The starting design is an 88-residue minibinder with this sequence: YDGKRIRKFILKSLDDGNTLTLIVDKNPKNEDLVDVYKIYEGNDDFGFGWTLKYIIKKKDLDLFVKLVKKEFKKEYKNVEVIVEYEEQ

It sits against a TonB C-terminal domain-containing protein from Flavobacteriaceae: MKSIYILLLLLVFSSCNYFDVKKTSTEDILQEELQTFNWNEVDDYPSFEACDSSASKVDKKQCFANIVTKHITNHLENQKFVVSNDVSDTLQLTIVITEDGKASIKKIIAKDETLEELPNLTEALYNCTDSLPKIFPAIKRGQQVNTQFTLPVVISVN

A model of the two together, with the target as the first chain:
């Protein structure tokens, strides 16, 4: 009676191992790793120490965007640009935050007129992220991840 | 069949323009492996995106691509598929 139970248990394991090992070892591992429920979200957005850690994800996201935007606008104001014609533009800046919390600007969209009047604008923008405070990177599925945002930055030079 | 390896695989949601891009690079340490960058890009005003890196066996790339497409199509109904191959 006990020997039959042990023998039946072994037969079940052998049969499952043949088929389960093939699917479990590759397809099931990849399927679990690639599972995505919330494509347009992370578990924690990138943050600065100044942002309230108990705030909602929406509020933390907005706090991060606001600090970065203010940092950029302050940096541009300190450049003291001089123009022949008034400049009014909304820059579209794509900002990357690496998994180790390093910020950089990946892409700058501005009017051609803005770039002609402000020939040093793009260099000033690429340089401004080095002076940002420490960034805590985003978390997705328990991992620190590379993220990006597109931020509008209004510029007006008279 | 042209014998070229997939370089880039793009899934674009036609309803909202959200995209998932797989970029396939050679692994510098092991020819039997590839580096796959899985890049999500939202198409709203904030344009939120993220990138995950995977190191997988080259032989598993087709399965990886199949499963990524399956997961993306769970969320996005109308999907355009674009494939780019390596030059040469």
């Amino acid at each position: 009676m006990k020997s039959i139970y042990i023998l039946l248990l072994l037969l079940v394991f052998s049969s499952c191992n043949y088929f389960d090992v093939k699917k479990t070892s590759t397809e099931d591992i990849l399927q679990e790793e690639l599972q995505t429920f919330n494509w347009n979200e992370v578990d924690d957005y990138p943050s600065f120490e100044a942002c309230d850690s108990s705030a909602s994800k929406v509020d933390k996201k907005q706090c991060f965007a606001n600090i970065v935007t203010k940092h950029i606008t302050n940096h541009l104001e300190n450049q003291k640009f001089v123009v022949s014609n008034d400049v009014s533009d909304t820059l579209q800046l794509t900002i990357v935050i690496t998994e180790d919390g390093k910020a950089s600007i990946k892409k700058i969209i501005a009017k051609d007129e803005t770039l002609e009047e402000l020939p040093n604008l793009t260099e000033a923008l690429y340089n401004c992220t080095d002076s940002l405070p420490k960034i805590f990177p985003a978390i997705k599925r328990g991992q620190q991840v590379n993220t990006q945002f597109t931020l509008p930055v209004v510029i007006s030079v008279n | 069949y042209d014998g070229k390896r997939i370089r880039k695989f793009i899934l674009k949601s036609l309803d909202d323009g959200n995209t998932l891009t797989l970029i396939v690079d050679k692994n510098p340490k092991n020819e039997d492996l590839v580096d796959v960058y899985k890049i999500y890009e939202g198409n709203d005003d904030f344009g939120f995106g993220w990138t995950l890196k995977y190191i997988i066996k080259k032989k598993d790339l087709d399965l990886f691509v199949k499963l990524v497409k399956k997961e993306f199509k769970k969320e996005y109904k109308n999907v355009e598929v674009i494939v780019e191959y390596e030059e040469q």

The binder's fourth strand pairs with the target backbone, G49 to target Q148 and T51 to target N146, while the preceding loop lays F46 and F48 against target F149. The binder's helix covers target L30 and L34, and binder L20, Y40, W50, F72, E75 and Y76 gather around target W39.

All structures and changes in binding here are computed, not measured. Each variant is compared with the parent sequence, the best design up to that point.

## Variant 1: E71M

E71M, in the binder's helix, is predicted to diminish binding. Glutamate hydrogen-bonds to target Q31 and the T36 backbone. Methionine keeps contact with target L34 and Q35 and reaches W39, but makes neither bond, suggesting that extra nonpolar contact does not repay the loss of the polar group.

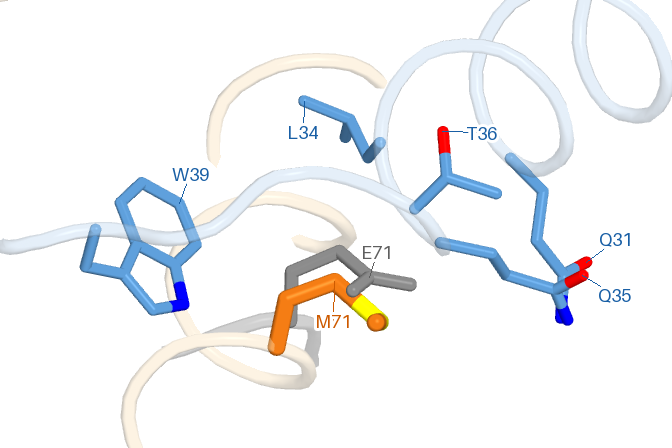
E71M near target Q31, L34, T36 and W39, with the old side chain gray, the new one orange and target residues blue. Here and below, any dashes link polar atoms that lie close in one sampled model; only those that persist from model to model count as bonds in the text.

## Variant 2: F46P

The loop edit F46P leaves predicted binding about the same. Proline gives up contact with target K61 and F149 and has no backbone NH to donate. Binder G47 takes over the backbone hydrogen bond to target T150, which may explain the tolerance.

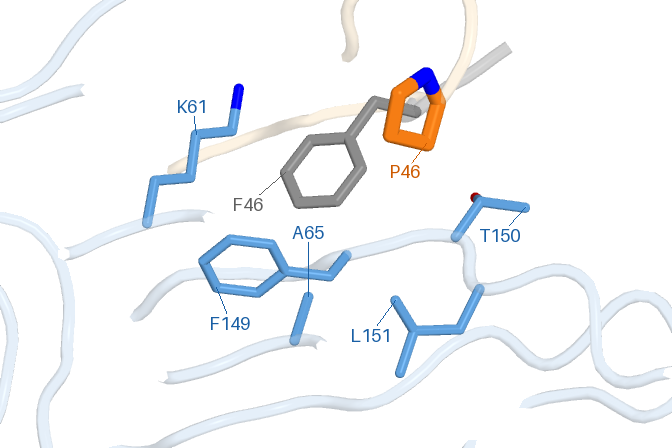
F46P beside target K61, F149 and T150.

## Variant 3: L20I and D44E

The predicted effect of L20I with D44E is negative. In the parent sequence, L20 on the second strand meets target W39, and loop residue D44 grazes target N40. The variant cannot be placed reliably, so contacts do not explain the loss.

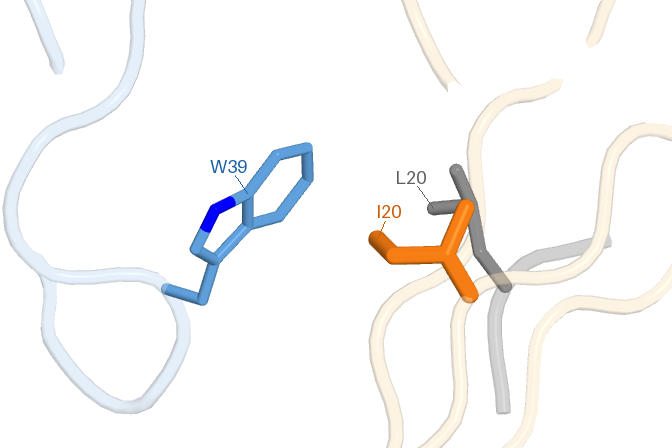
L20I next to target W39.

## Variant 4: Y40S and F64R

Together, Y40S and F64R are predicted to diminish binding greatly. Y40, on the third strand, lies against target W39 and N40, and helix residue F64 covers target L34. No dependable arrangement emerges for the variant, but removing aromatic rings from both nonpolar patches is a plausible cause.

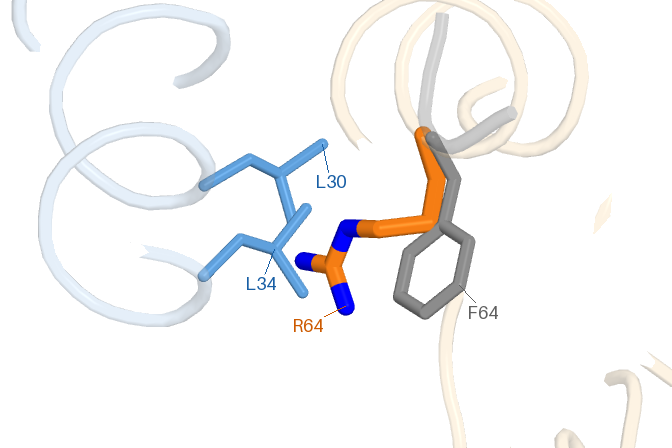
F64R laid onto the parent sequence's pose, near target L30 and L34.

## Variant 5: G47Q

G47Q has a strongly negative predicted effect. This loop glycine only brushes target Q148, F149 and T150, and the variant's placement is uncertain. Glycine may supply a backbone shape or a close approach that larger residues cannot easily match.

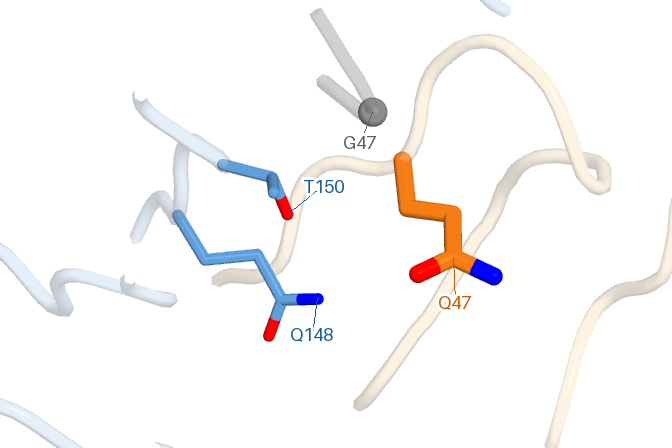
G47Q overlaid on the parent sequence's pose, beside target Q148 and T150.

## Variant 6: W50I and E71M

Combining W50I with E71M is predicted to diminish binding. W50, on the fourth strand, hydrogen-bonds to the target W39 backbone and touches target W39 and K140. Isoleucine lacks its broad ring and NH donor. However, the variant has no trustworthy pose, and E71M is unfavorable alone, so the cost of W50I is unknown.

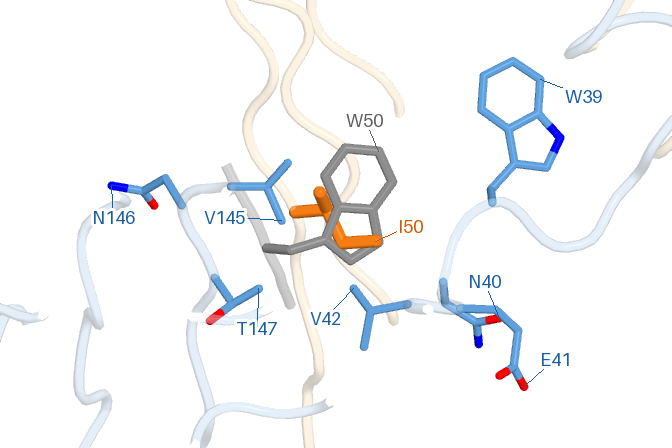
W50I among target W39, N40, E41 and V42.

## Variant 7: G49A and E71S

For G49A with E71S, the predicted effect is negative. Alanine preserves the backbone bond to target Q148, but the short serine loses glutamate's hydrogen bonds. Binder Y54 and F64 leave target L34 as contacts form with target I29 and E33, suggesting a shifted fit that either edit could cause.

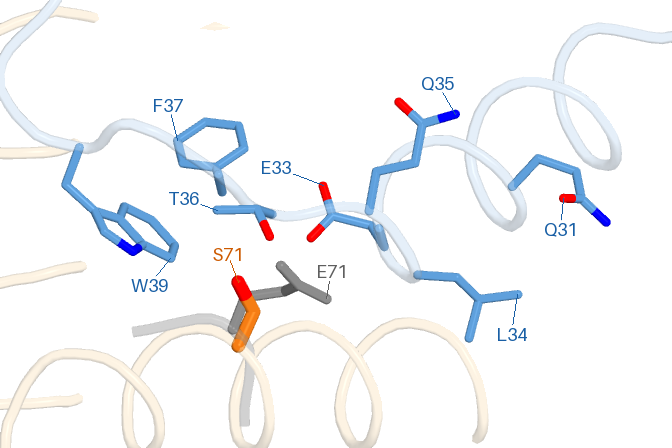
E71S with target Q31, E33, L34 and T36.

## Variant 8: E75H

Predicted binding is essentially unchanged by the helix edit E75H. Histidine rests against target W39, as glutamate does. Binder E71 trades its contacts with target Q31 and L34 for one with W39, so its bond to Q31 seems dispensable here.

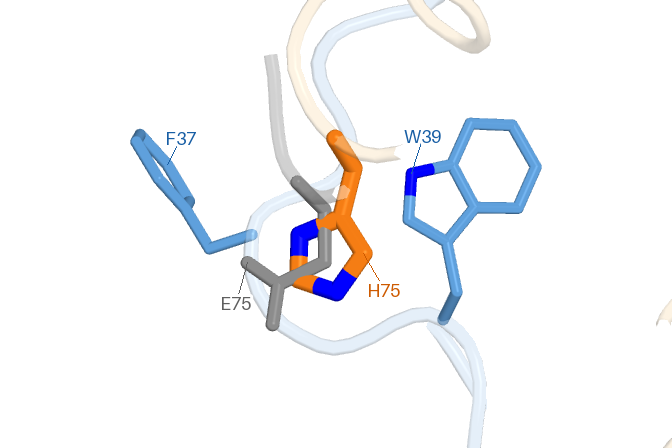
E75H beside target F37 and W39.

## Variant 9: L20F and L67I

L20F and L67I together are predicted to diminish binding. Phenylalanine still meets target W39, while isoleucine in the helix retains target L30, Q31 and L34 but loses E27. Binder E71 and F46 also shed contacts. Side-chain shape may matter even when nonpolar character is conserved, though neither edit is isolated.

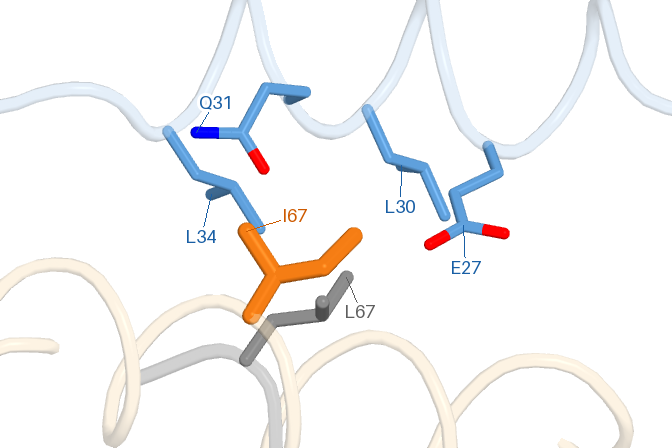
L67I facing target E27, L30, Q31 and L34.

## Variant 10: Y40H and D45T

With Y40H and D45T, the predicted effect is strongly negative. The original tyrosine contacts target W39 and N40, whereas loop residue D45 only skims target T150. The variant has no reliable placement. A second large loss involving position 40 suggests that its ring matters, although both cases include another edit.

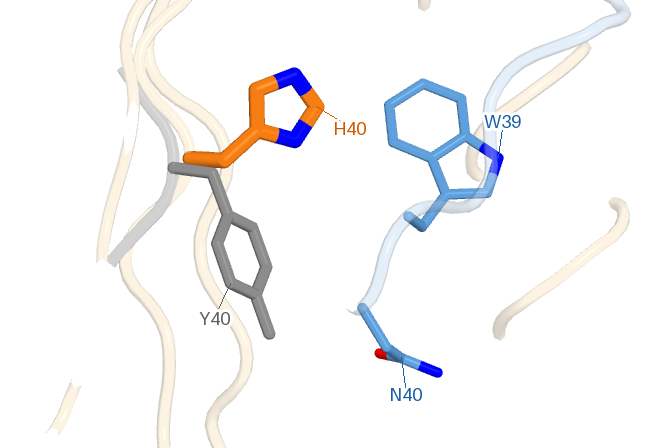
Y40H near target W39 and N40.

## Variant 11: K38L

K38L, on the third strand, is predicted to boost binding. Lysine lightly touches target L34 and T36, and leucine makes no lasting target contact. The benefit may be indirect, with a nonpolar residue settling its neighbors: binder W50 and L52 now reach target F37, and Y54 hydrogen-bonds to target E33, although some other contacts disappear. K38L joins the parent sequence.

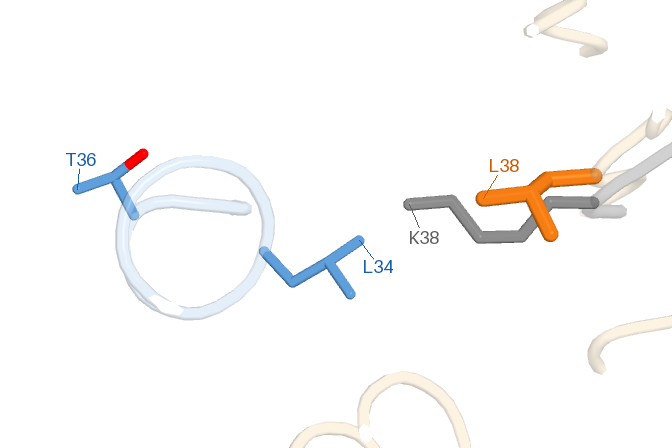
K38L near target L34 and T36.

## Variant 12: F46L and T51I

The predicted effect of F46L with T51I is neutral. Leucine keeps target K61, A65 and F149 but loses Q62 and L151, while isoleucine adds contact with target N146. Both positions retain their backbone hydrogen bonds, which may matter more than these side chains. Neither edit is adopted here.

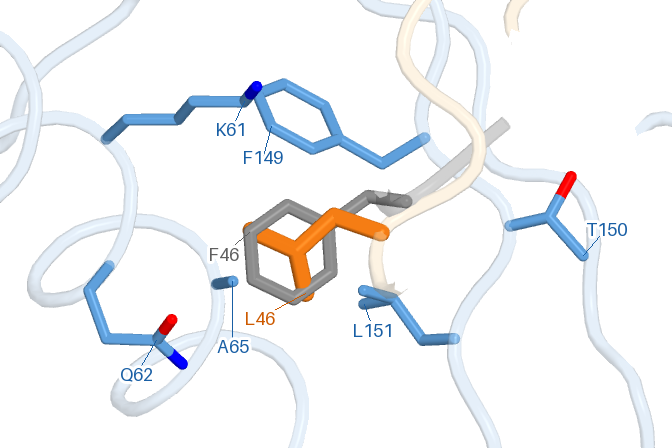
F46L among target K61, Q62, A65, F149 and L151.

## Variant 13: Y40F and L63I

Y40F with L63I makes little difference to predicted binding, and the parent sequence stays. Phenylalanine preserves contact with target W39 and N40, suggesting that the six-membered ring matters more than the hydroxyl. In the helix, I63 loses target L30, perhaps offset by a new salt bridge from binder K66 to target E27.

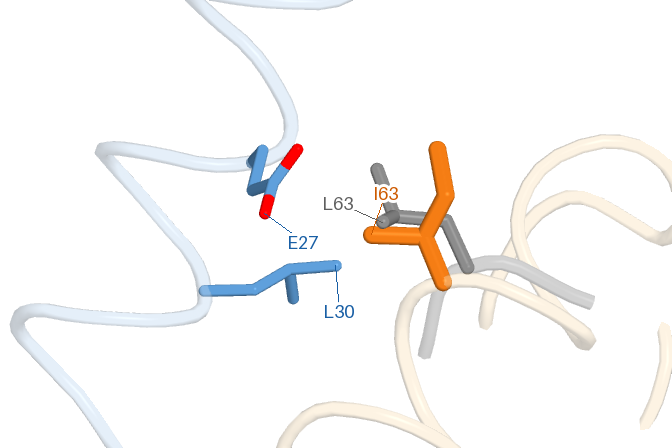
L63I beside target E27 and L30.

## Variant 14: Y54M and E75Q

Y54M and E75Q together have a positive predicted effect. On the fourth strand, methionine gives up tyrosine's hydrogen bond to target E33 and just reaches target R141. Glutamine stays against target W39 and adds hydrogen bonds to target N38, N40 and the W39 backbone. Unlike glutamate, its amide can donate as well as accept, a plausible source of the gain, though the edits are not separated. Both are carried forward.

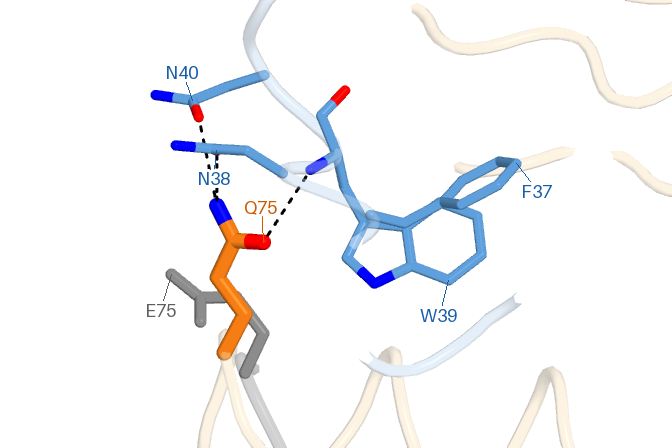
E75Q with target N38, W39 and N40.

## Variant 15: T51I

On its own, T51I leaves predicted binding level and is not kept. Isoleucine adds side-chain contact with target N146 while the backbone bond persists. This fits a position that contributes mainly through strand pairing.

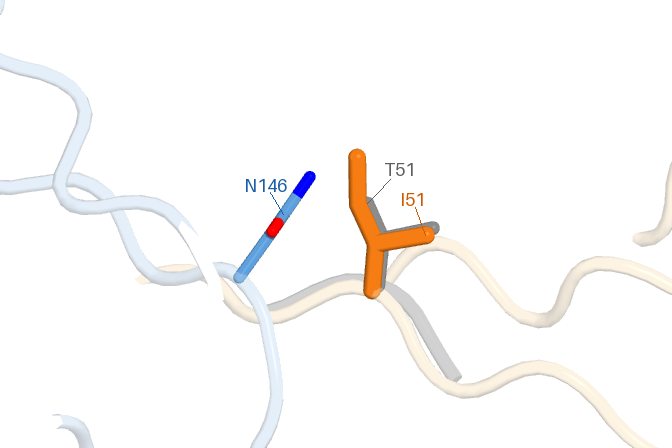
T51I next to target N146.

## Variant 16: V36T and F46L

Pairing V36T with F46L is predicted to boost binding. Leucine again holds target K61, A65 and F149 and the backbone bond to T150. Position 36, on the third strand, has no stable target contact before or after, but binder W50 gains a hydrogen bond to the target E41 backbone while leaving target F37. F46L is neutral alongside T51I, hinting at an indirect contribution from V36T, but contacts do not settle this. Both edits enter the parent sequence.

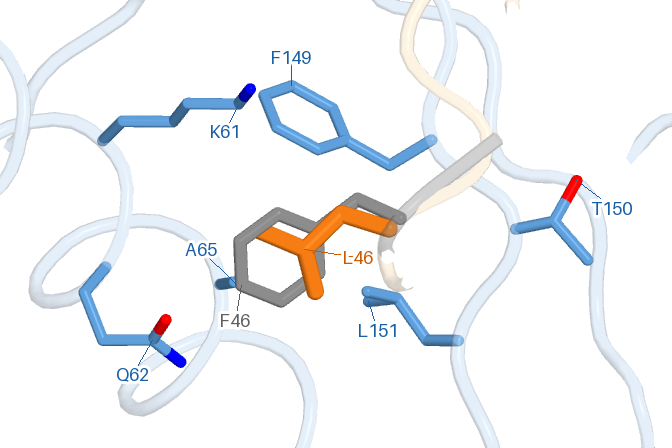
F46L against target K61, A65, F149 and T150.

## Variant 17: D25L

D25L has no appreciable predicted effect and is left behind. Neither aspartate nor leucine at this second-strand position engages the target consistently, which probably explains why losing the charge matters so little.

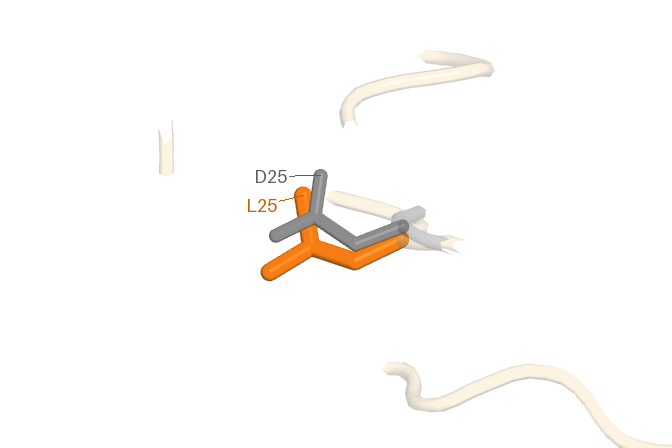
D25L, with no target residue close enough to draw.

## Variant 18: G47Y and T51Y

G47Y with T51Y is predicted to diminish binding, so the parent sequence stands. The tyrosines contact target T150 and N146, respectively, but binder W50 loses its bond to the target E41 backbone. Given G47Q, replacing the glycine is the likelier cause, although T51Y is not tested alone.

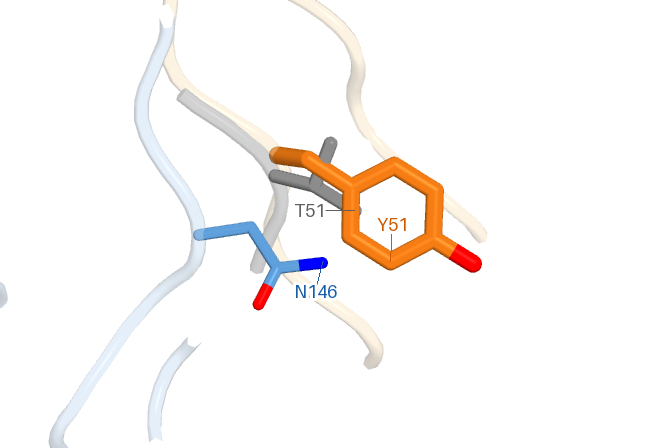
T51Y beside target N146.

## What this target wants

The best design is variant 16, carrying V36T, K38L, F46L, Y54M and E75Q. It is predicted to bind far better than the start, with a confidently modelled interface.

Its sequence is: YDGKRIRKFILKSLDDGNTLTLIVDKNPKNEDLVDTYLIYEGNDDLGFGWTLKMIIKKKDLDLFVKLVKKEFKKQYKNVEVIVEYEEQ

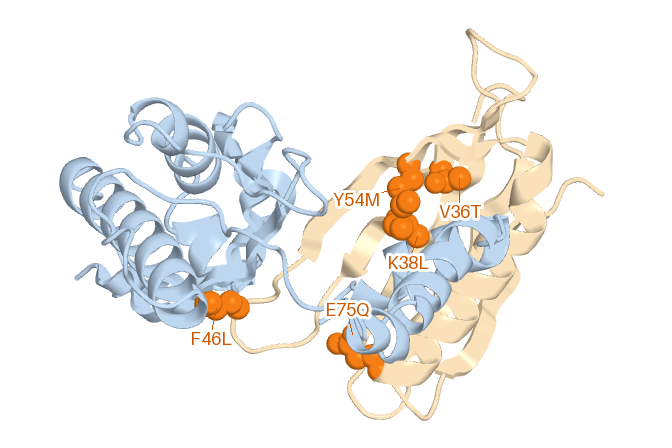
The final complex, with the target pale blue, the binder pale orange and side chains that differ from the start shown as orange spheres.

The predictions favor a binder that pairs its backbone with target N146, Q148 and T150, here through positions 51, 49 and 46. Side chains at binder 46 and 51 have some freedom, while glycine appears preferred at 47. Binder F48, never edited, fills a broad patch including target V42, Y45 and F149.

Around target W39, the favored binder has leucine at 20, tyrosine or phenylalanine at 40, aromatic W50 and F72, and a hydrogen-bonding glutamine at 75, introduced alongside M54. Against the target helix it presents nonpolar L63, F64, L67 and V68, with glutamate at 71. Just off the interface, leucine is favored over lysine at binder 38.

The predictions argue most directly against glutamine at binder 47 and methionine at 71. With less certainty, because the edits come in pairs, they also discourage shrinking the aromatics at 40 and 50, placing a charge at 64, and reshaping the leucines at 20 and 67.